User: The target is a bacterial ribosomal-protein-alanine N-acetyltransferase: MVIRETERLVLRELAPGDAVELFRIYSDPEVMRFMGAGPVSVEQERAGIESHIQNSYARHGYGLWGVVERESGTLIGRCGLLSCELHARAETEISYLLDRPYWRQGYASEACRAIMSMAFDELRLPRLLAFVAPANVASRRVAERLGCRQIGEAQYKQFGVVELFEGLRVEG

The starting nanobody, numbered sequentially along its chain, is: QVQLVESGGGLVQPGRSLRLSCAASGYIYGYDSEAWYRQAPGKQRELVASISRFDDTKYADSVKGRFTISRDNGKNTVYLQMNSLKPEDTAVYYCNVKDTDYWGQGTQVTVSS

Co-folded model of the target and the binder:
Amino acid sequence: MVIRETERLVLRELAPGDAVELFRIYSDPEVMRFMGAGPVSVEQERAGIESHIQNSYARHGYGLWGVVERESGTLIGRCGLLSCELHARAETEISYLLDRPYWRQGYASEACRAIMSMAFDELRLPRLLAFVAPANVASRRVAERLGCRQIGEAQYKQFGVVELFEGLRVEG
Amino acid sequence: QVQLVESGGGLVQPGRSLRLSCAASGYIYGYDSEAWYRQAPGKQRELVASISRFDDTKYADSVKGRFTISRDNGKNTVYLQMNSLKPEDTAVYYCNVKDTDYWGQGTQVTVSS
């Protein structure tokens, strides 16, 4: 199901067949540098997508969506919303991951901006959080271009302390 | 497929300790928190403790100060240290990835003289 279209992108629900391309993308150590462990096989990725459809899309009406380059039809990554809990409160994280050839071309900001618009206008979420490793300059820049502001830090599993960004519905 | 395997249950005397382990295998997109639940015969399943990916913990009032939840991210394992066990702690203990239908099969803890 198509979630959003932008100038260069189609954001759509993942399907089990996307596992082949996502597994290839996750196999790049630079792409996964600031991420947790990825899948170890296409079959594990397919099972992960099937679980995500049931446990996030069906349960919440949101999740990680496929980022497709409109002109080529190529799946270039995934971007979306994840439920989370911080300081005993339900929150929603915005997260993205793109294949390396598509970095530094504004695709992450383009996808995330469309997702933020949907989160605030349609899902009526009160805010979004982003978690950025201190060394991840690129993700910090994306958060800043989206108008998010750093509101503190959080301890985050094997990554240690991460920068905590907050995105709010617009006012300038 | 995600699998959660509990271990460490058993029969112990009141006042003793047990440490439960929950080893997760498989791959889950974006899960946040893991939890221990327990269910005694004829009772509803109840939350015992949870730990978020940010190490925020919650405990049921009945176990506060006696039970500790922790995580070893290197082993993809969550633990429940249960000290000062009481007969009312007798139950099957389950681990769960919160907000999902992923549950372990459970491990029995029996506390009796």
């Amino acid at each position: 199901m198509v979630i959003r279209e932008t100038e260069r992108l189609v954001l759509r629900e993942l399907a089990p067949g996307d596992a082949v391309e996502l597994f290839r993308i996750y196999s790049d150590p630079e792409v996964m540098r600031f991420m947790g462990a990825g899948p170890v096989s296409v079959e594990q990725e397919r099972a992960g997508i099937e679980s995500h459809i049931q446990n996030s899309y069906a349960r919440h009406g949101y999740g990680l969506w496929g980022v497709v380059e409109r002109e080529s039809g190529t799946l270039i990554g995934r971007c979306g919303l994840l439920s989370c809990e911080l300081h005993a409160r339900a929150e929603t994280e915005i997260s993205y991951l793109l294949d390396r050839p598509y970095w530094r071309q504004g695709y992450a900001s383009e996808a995330c901006r469309a997702i933020m618009s949907m989160a605030f206008d349609e899902l009526r979420l009160p805010r979004l959080l982003a978690f950025v490793a201190p060394a991840n300059v690129a993700s910090r820049r994306v958060a800043e271009r989206l108008g998010c502001r750093q509101i503190g830090e959080a301890q985050y599993k094997q990554f240690g302390v991460v920068e905590l960004f907050e995105g709010l519905r617009v006012e300038g | 497929q995600v699998q959660l395997v509990e271990s460490g249950g058993g029969l112990v005397q009141p006042g003793r300790s047990l440490r439960l382990s929950c080893a997760a295998s498989g791959y889950i997109y974006g899960y946040d928190s893991e939890a221990w639940y327990r269910q005694a015969p004829g009772k509803q399943r109840e939350l015992v403790a949870s730990i978020s990916r940010f190490d925020d913990t919650k405990y049921a009032d009945s176990v506060k100060g006696r039970f500790t939840i922790s995580r070893d991210n290197g082993k993809n394992t969550v633990y429940l240290q249960m000290n000062s066990l009481k007969p009312e702690d007798t139950a099957v203990y389950y681990c769960n990835v919160k907000d999902t239908d992923y549950w372990g099969q459970g491990t029995q803890v029996t506390v009796s003289s």

Model: All structures and binding outcomes here are computed predictions, not measurements.

User: Could you tell me if D56->E makes the nanobody a weaker binder?

Model: Not weaker; it is predicted to be stronger, in fact, and becomes the baseline. In CDR2, D56 rests against target H87 and hydrogen-bonds to its backbone. Glutamate keeps those contacts, bonds to the H87 side chain too and touches target L86, so its extra reach probably explains the gain.

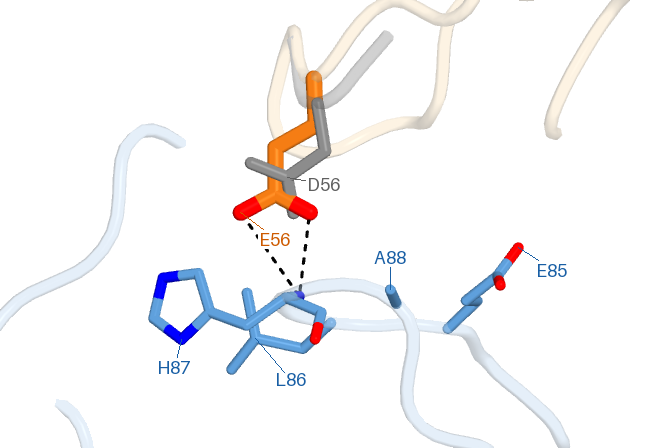
D56->E near target L86 and H87, with the old side chain gray, the new one orange and target residues blue. Throughout, dashed lines are the polar contacts of just the one model drawn; a bond that most other predictions lack is treated as absent in the text.

User: Classify D55->Y as affinity-enhancing, affinity-reducing or neutral.

Model: Neutral in the prediction, so D55 stays. This CDR2 aspartate lies against target Q155. Tyrosine also reaches target K157, but binder R71 now sits near that lysine, and the like charges may offset the added contact.

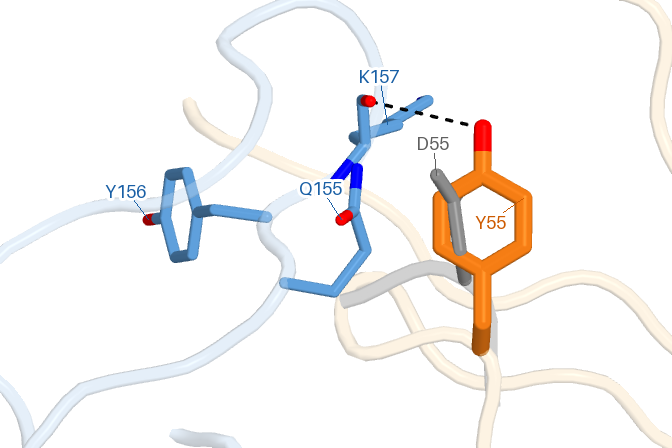
D55->Y beside target Q155, Y156 and K157.

User: Is the F54->N mutant a stronger binder?

Model: No, it is predicted to be weaker, and F54 stays. The CDR2 ring nestles among target C84, E85, L86, F131, Q155 and Y156. Asparagine keeps only L86 and Q155, and its new hydrogen bond to the Q155 backbone apparently cannot replace the ring's broad, largely hydrophobic contact.

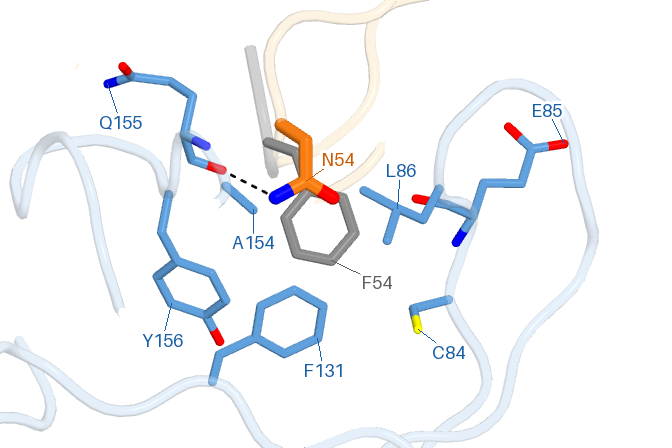
F54->N among target L86, F131, Q155 and Y156.

User: I wonder whether G26->N weakens binding.

Model: Not weaker, just equivalent as modelled, so the baseline stands. G26 in CDR1 only grazes target Q44. Asparagine hydrogen-bonds to target K157 and Q158, while binder Y27 gains bonds to target Q44 and E45. These may do little more than replace bonds to water.

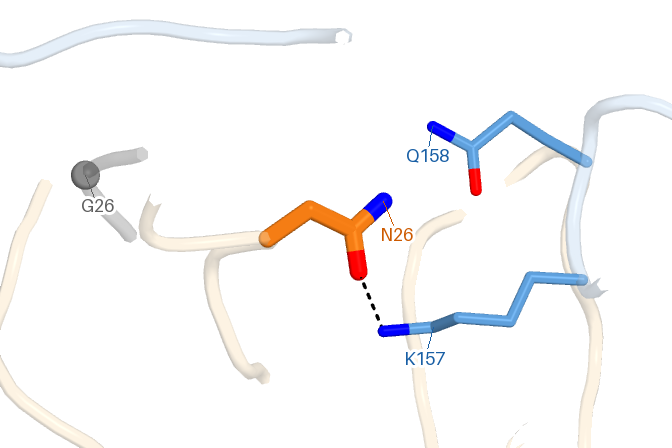
G26->N near target K157 and Q158, with the old binder laid onto the new pose.

User: How would you classify the effect of Y31->W on affinity?

Model: Affinity-enhancing by prediction, and it joins the baseline. Y31 in CDR1 brushes target Y156 and K157, and tryptophan only brushes K157, so direct contact does not explain the gain. It may be indirect: binder Y29 trades contact with target G48 for Y26, and binder D32 and D99 gain hydrogen bonds to the target's E85 backbone and S83, respectively.

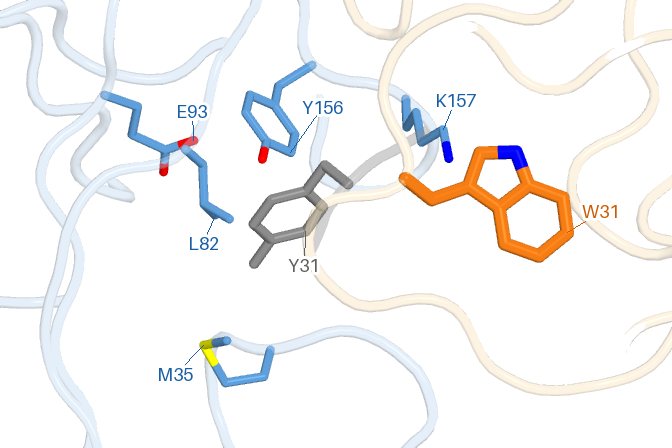
Y31->W near target M35, Y156 and K157.

User: Does Y29->N give a stronger binder?

Model: No, predicted binding is weaker, so Y29 stays. This CDR1 tyrosine fits among target L14, Y26, E45, I49, H52 and L64, hydrogen-bonding to Y26 and E45. Asparagine merely skims target M35, L64 and R78, and is probably too small to fill the site. The binder's CDR3 also loses contacts with target N55.

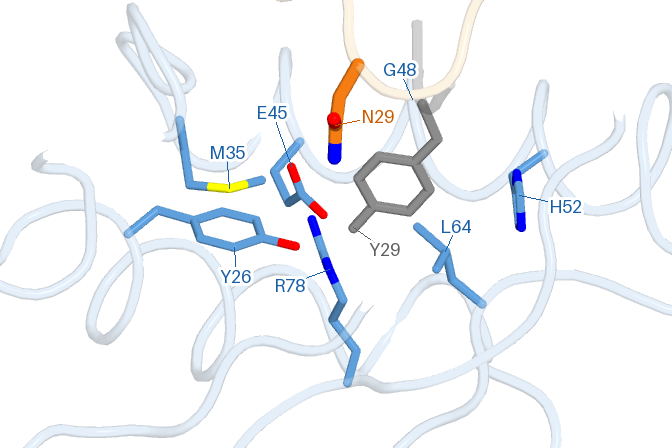
Y29->N among target Y26, E45, H52 and L64.

User: Might D99->E make this a weaker binder?

Model: Not weaker, just equivalent in the prediction, and D99 remains. In CDR3, it hydrogen-bonds to target S83 and, through its own backbone, to target R59. Glutamate bonds to target H60 instead, which looks like an even trade.

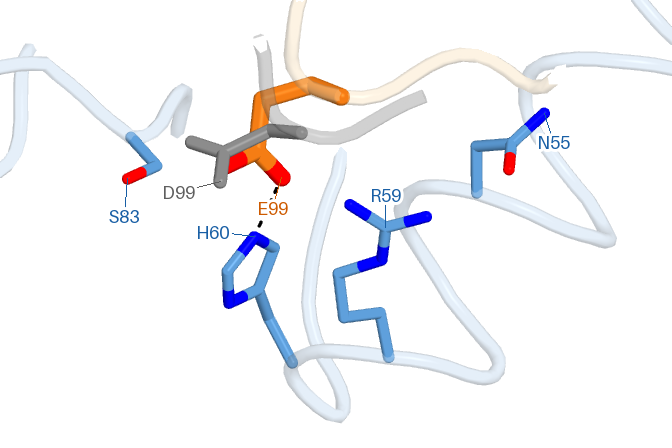
D99->E near target R59, H60 and S83.

User: Is S52->T affinity-enhancing, affinity-reducing or neutral?

Model: Affinity-enhancing as computed, and it is carried forward. Both residues at this CDR2 position make only glancing contact with target E85, though binder framework residue N73 regains a contact with target K157. Threonine's branched side chain might steady the loop, but the contacts offer no clear explanation.

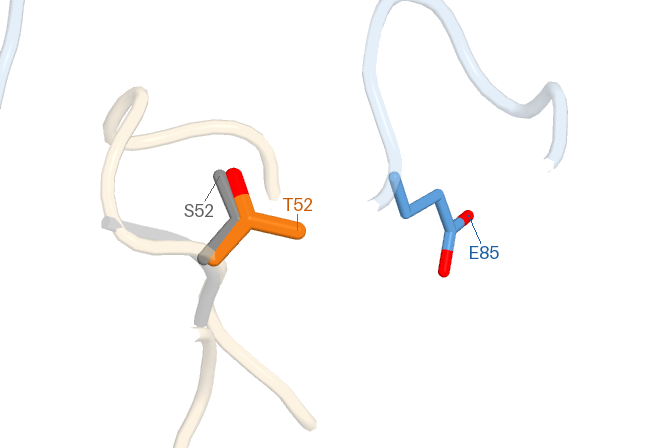
S52->T beside target E85.

User: Is the R53->S mutant stronger?

Model: No, it is expected to bind about as well, so R53 stays. Serine gives up this CDR2 arginine's salt bridge to target E93 and hydrogen bond to target Y156. It still lies against Y156 and K157 and keeps the backbone-to-backbone bond with K157, suggesting that the long charged side chain is dispensable.

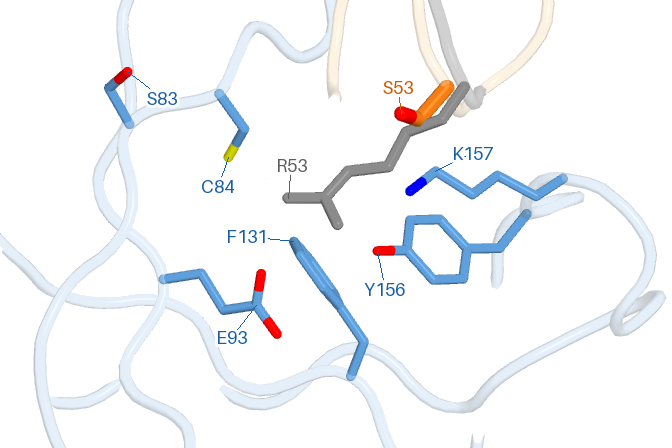
R53->S near target E93, Y156 and K157.

User: Could you tell me whether F54->I weakens binding?

Model: Yes, it is a weaker binder as modelled, and the baseline keeps F54. Isoleucine touches target L86, A154, Q155 and Y156 but loses C84, E85 and F131. Being hydrophobic seems insufficient here: as with asparagine, what is missing is probably the reach and flat face of the ring.

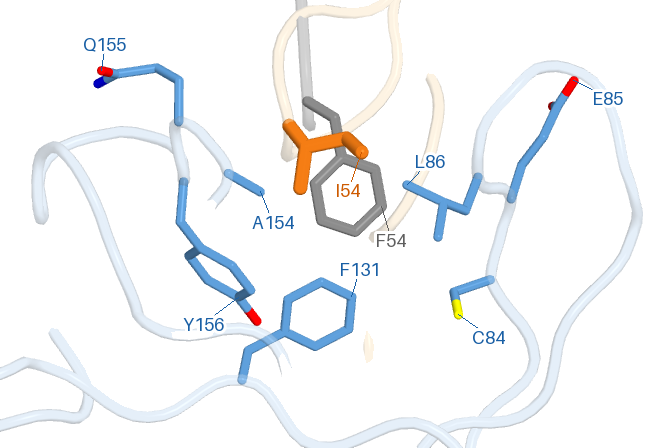
F54->I among target C84, L86, F131 and Y156.

User: Classify Y29->E by its effect on affinity.

Model: Affinity-reducing in the prediction, so it is dropped. Glutamate keeps the hydrogen bond to target Y26 and the contact with L64, and adds a salt bridge to target R78. That apparently does not repay the loss of tyrosine's contacts with target L14, E45, I49 and H52.

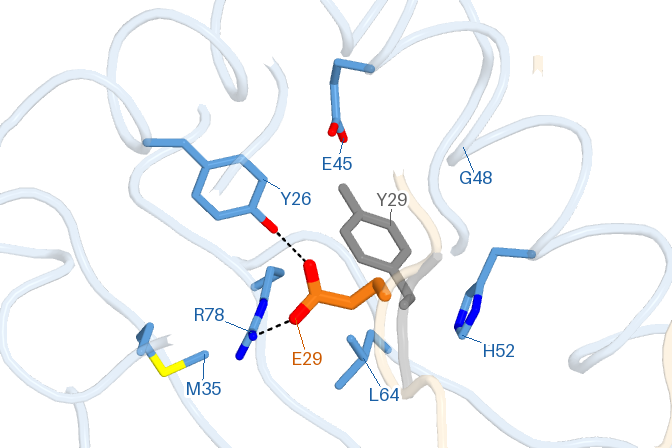
Y29->E near target Y26, L64 and R78.

User: Does the K58->N mutant bind more strongly?

Model: No, its predicted binding is about the same, and K58 remains. The CDR2 lysine forms a salt bridge with target E85, whereas asparagine has no lasting contact with the target. The bridge seems to contribute little, perhaps because binder K98 also pairs with E85.

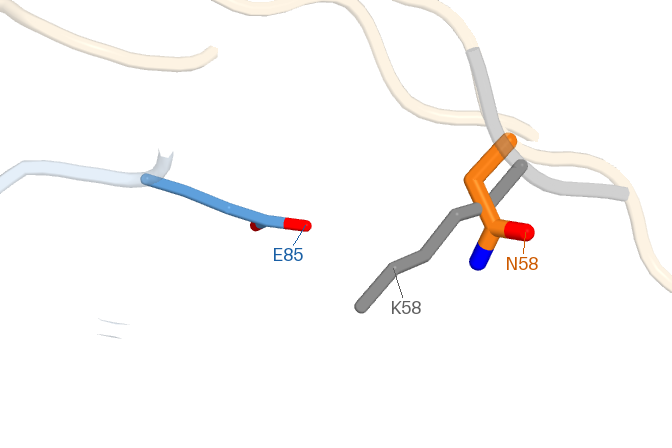
K58->N beside target E85.

User: I wonder if Y29->R makes a weaker binder.

Model: Yes, weaker by prediction, so the baseline is unchanged. Of tyrosine's target partners, arginine keeps only L64, and it brings a positive charge near target R78. Repulsion may contribute, but asparagine and glutamate also fare worse here, so losing the ring's fit is the likelier common cause.

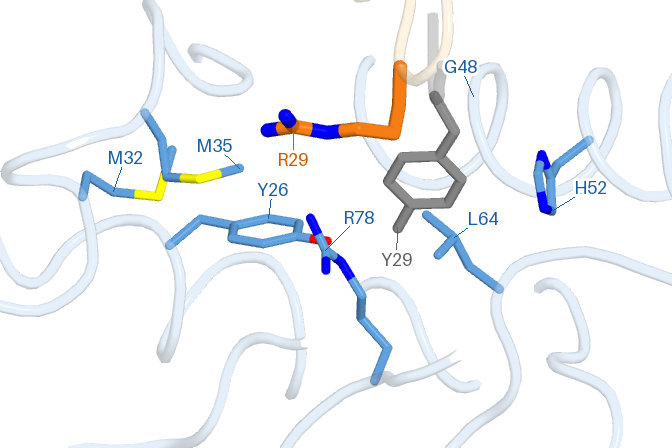
Y29->R near target Y26, L64 and R78.

User: Would you call D32->V enhancing, reducing or neutral?

Model: Affinity-reducing as computed, and D32 stays. This CDR1 aspartate sits against target C84, while valine finds no stable partner. Binder W31 settles against target K157, apparently without making up the loss. A polar side chain may better suit the backbone of the target strand around C84.

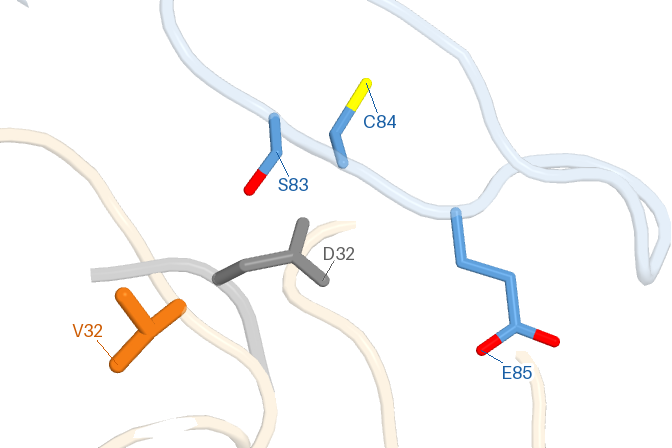
D32->V beside target S83, C84 and E85.

User: Is the D55->N mutant a stronger binder?

Model: No, it is modelled to bind about as well, so D55 is kept. Both side chains lean on target Q155. Together with the tyrosine mutant, this suggests that the negative charge matters little here.

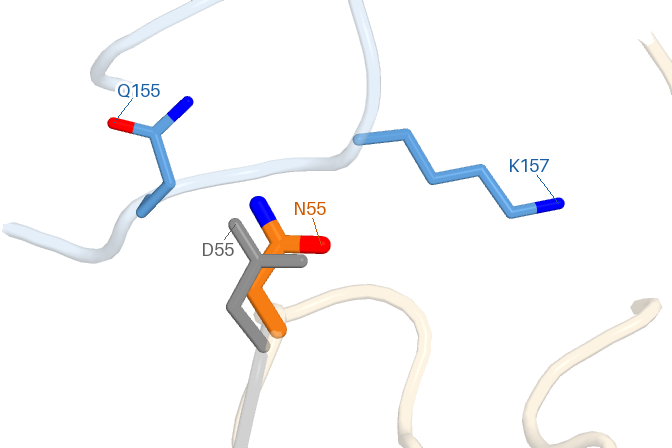
D55->N near target Q155 and K157.

User: Could you tell me if Y102->I weakens binding?

Model: Not weaker; stronger, in fact, according to the prediction, and it becomes the baseline. Y102 in CDR3 rests on target S51, while isoleucine only grazes target S51 and N55. Neighbouring binder D101 gains a hydrogen bond to target N55, so the smaller residue may let the loop sit better against that helix.

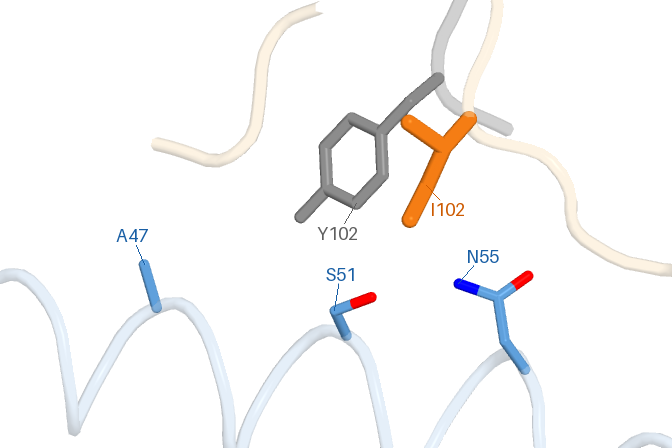
Y102->I near target A47, S51 and N55.

User: Which design is best overall?

Model: The one combining the mutations Y31->W, S52->T, D56->E and Y102->I. It is predicted to be far better than the start, with a confidently modelled interface.

Its sequence is: QVQLVESGGGLVQPGRSLRLSCAASGYIYGWDSEAWYRQAPGKQRELVASITRFDETKYADSVKGRFTISRDNGKNTVYLQMNSLKPEDTAVYYCNVKDTDIWGQGTQVTVSS

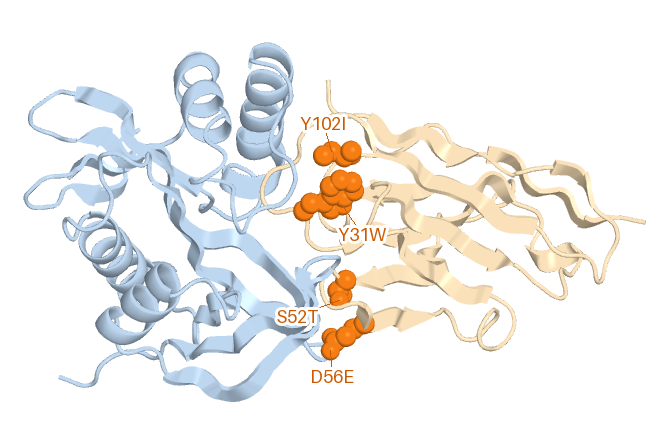
The final complex, with the target pale blue, the binder pale orange and side chains that differ from the start as orange spheres.

User: What does this target want from a binder?

Model: The predictions favor aromatic anchors at binder positions 29 and 54: tyrosine among target Y26, E45, I49, H52 and L64, and phenylalanine against target L86, F131 and Y156. They also favor aspartate at 32, beside target C84, and the longer glutamate at 56, reaching target H87. Binder W31, T52 and I102 are preferred despite little direct contact, possibly because they position their neighbours.

Binder positions 26, 53, 55, 58 and 99 tolerate the mutations tried, so a hydrogen bond or salt bridge alone is a poor guide to predicted affinity. The changes to avoid, on these predictions, are a small polar or charged residue at 29, a smaller nonaromatic one at 54, and valine at 32.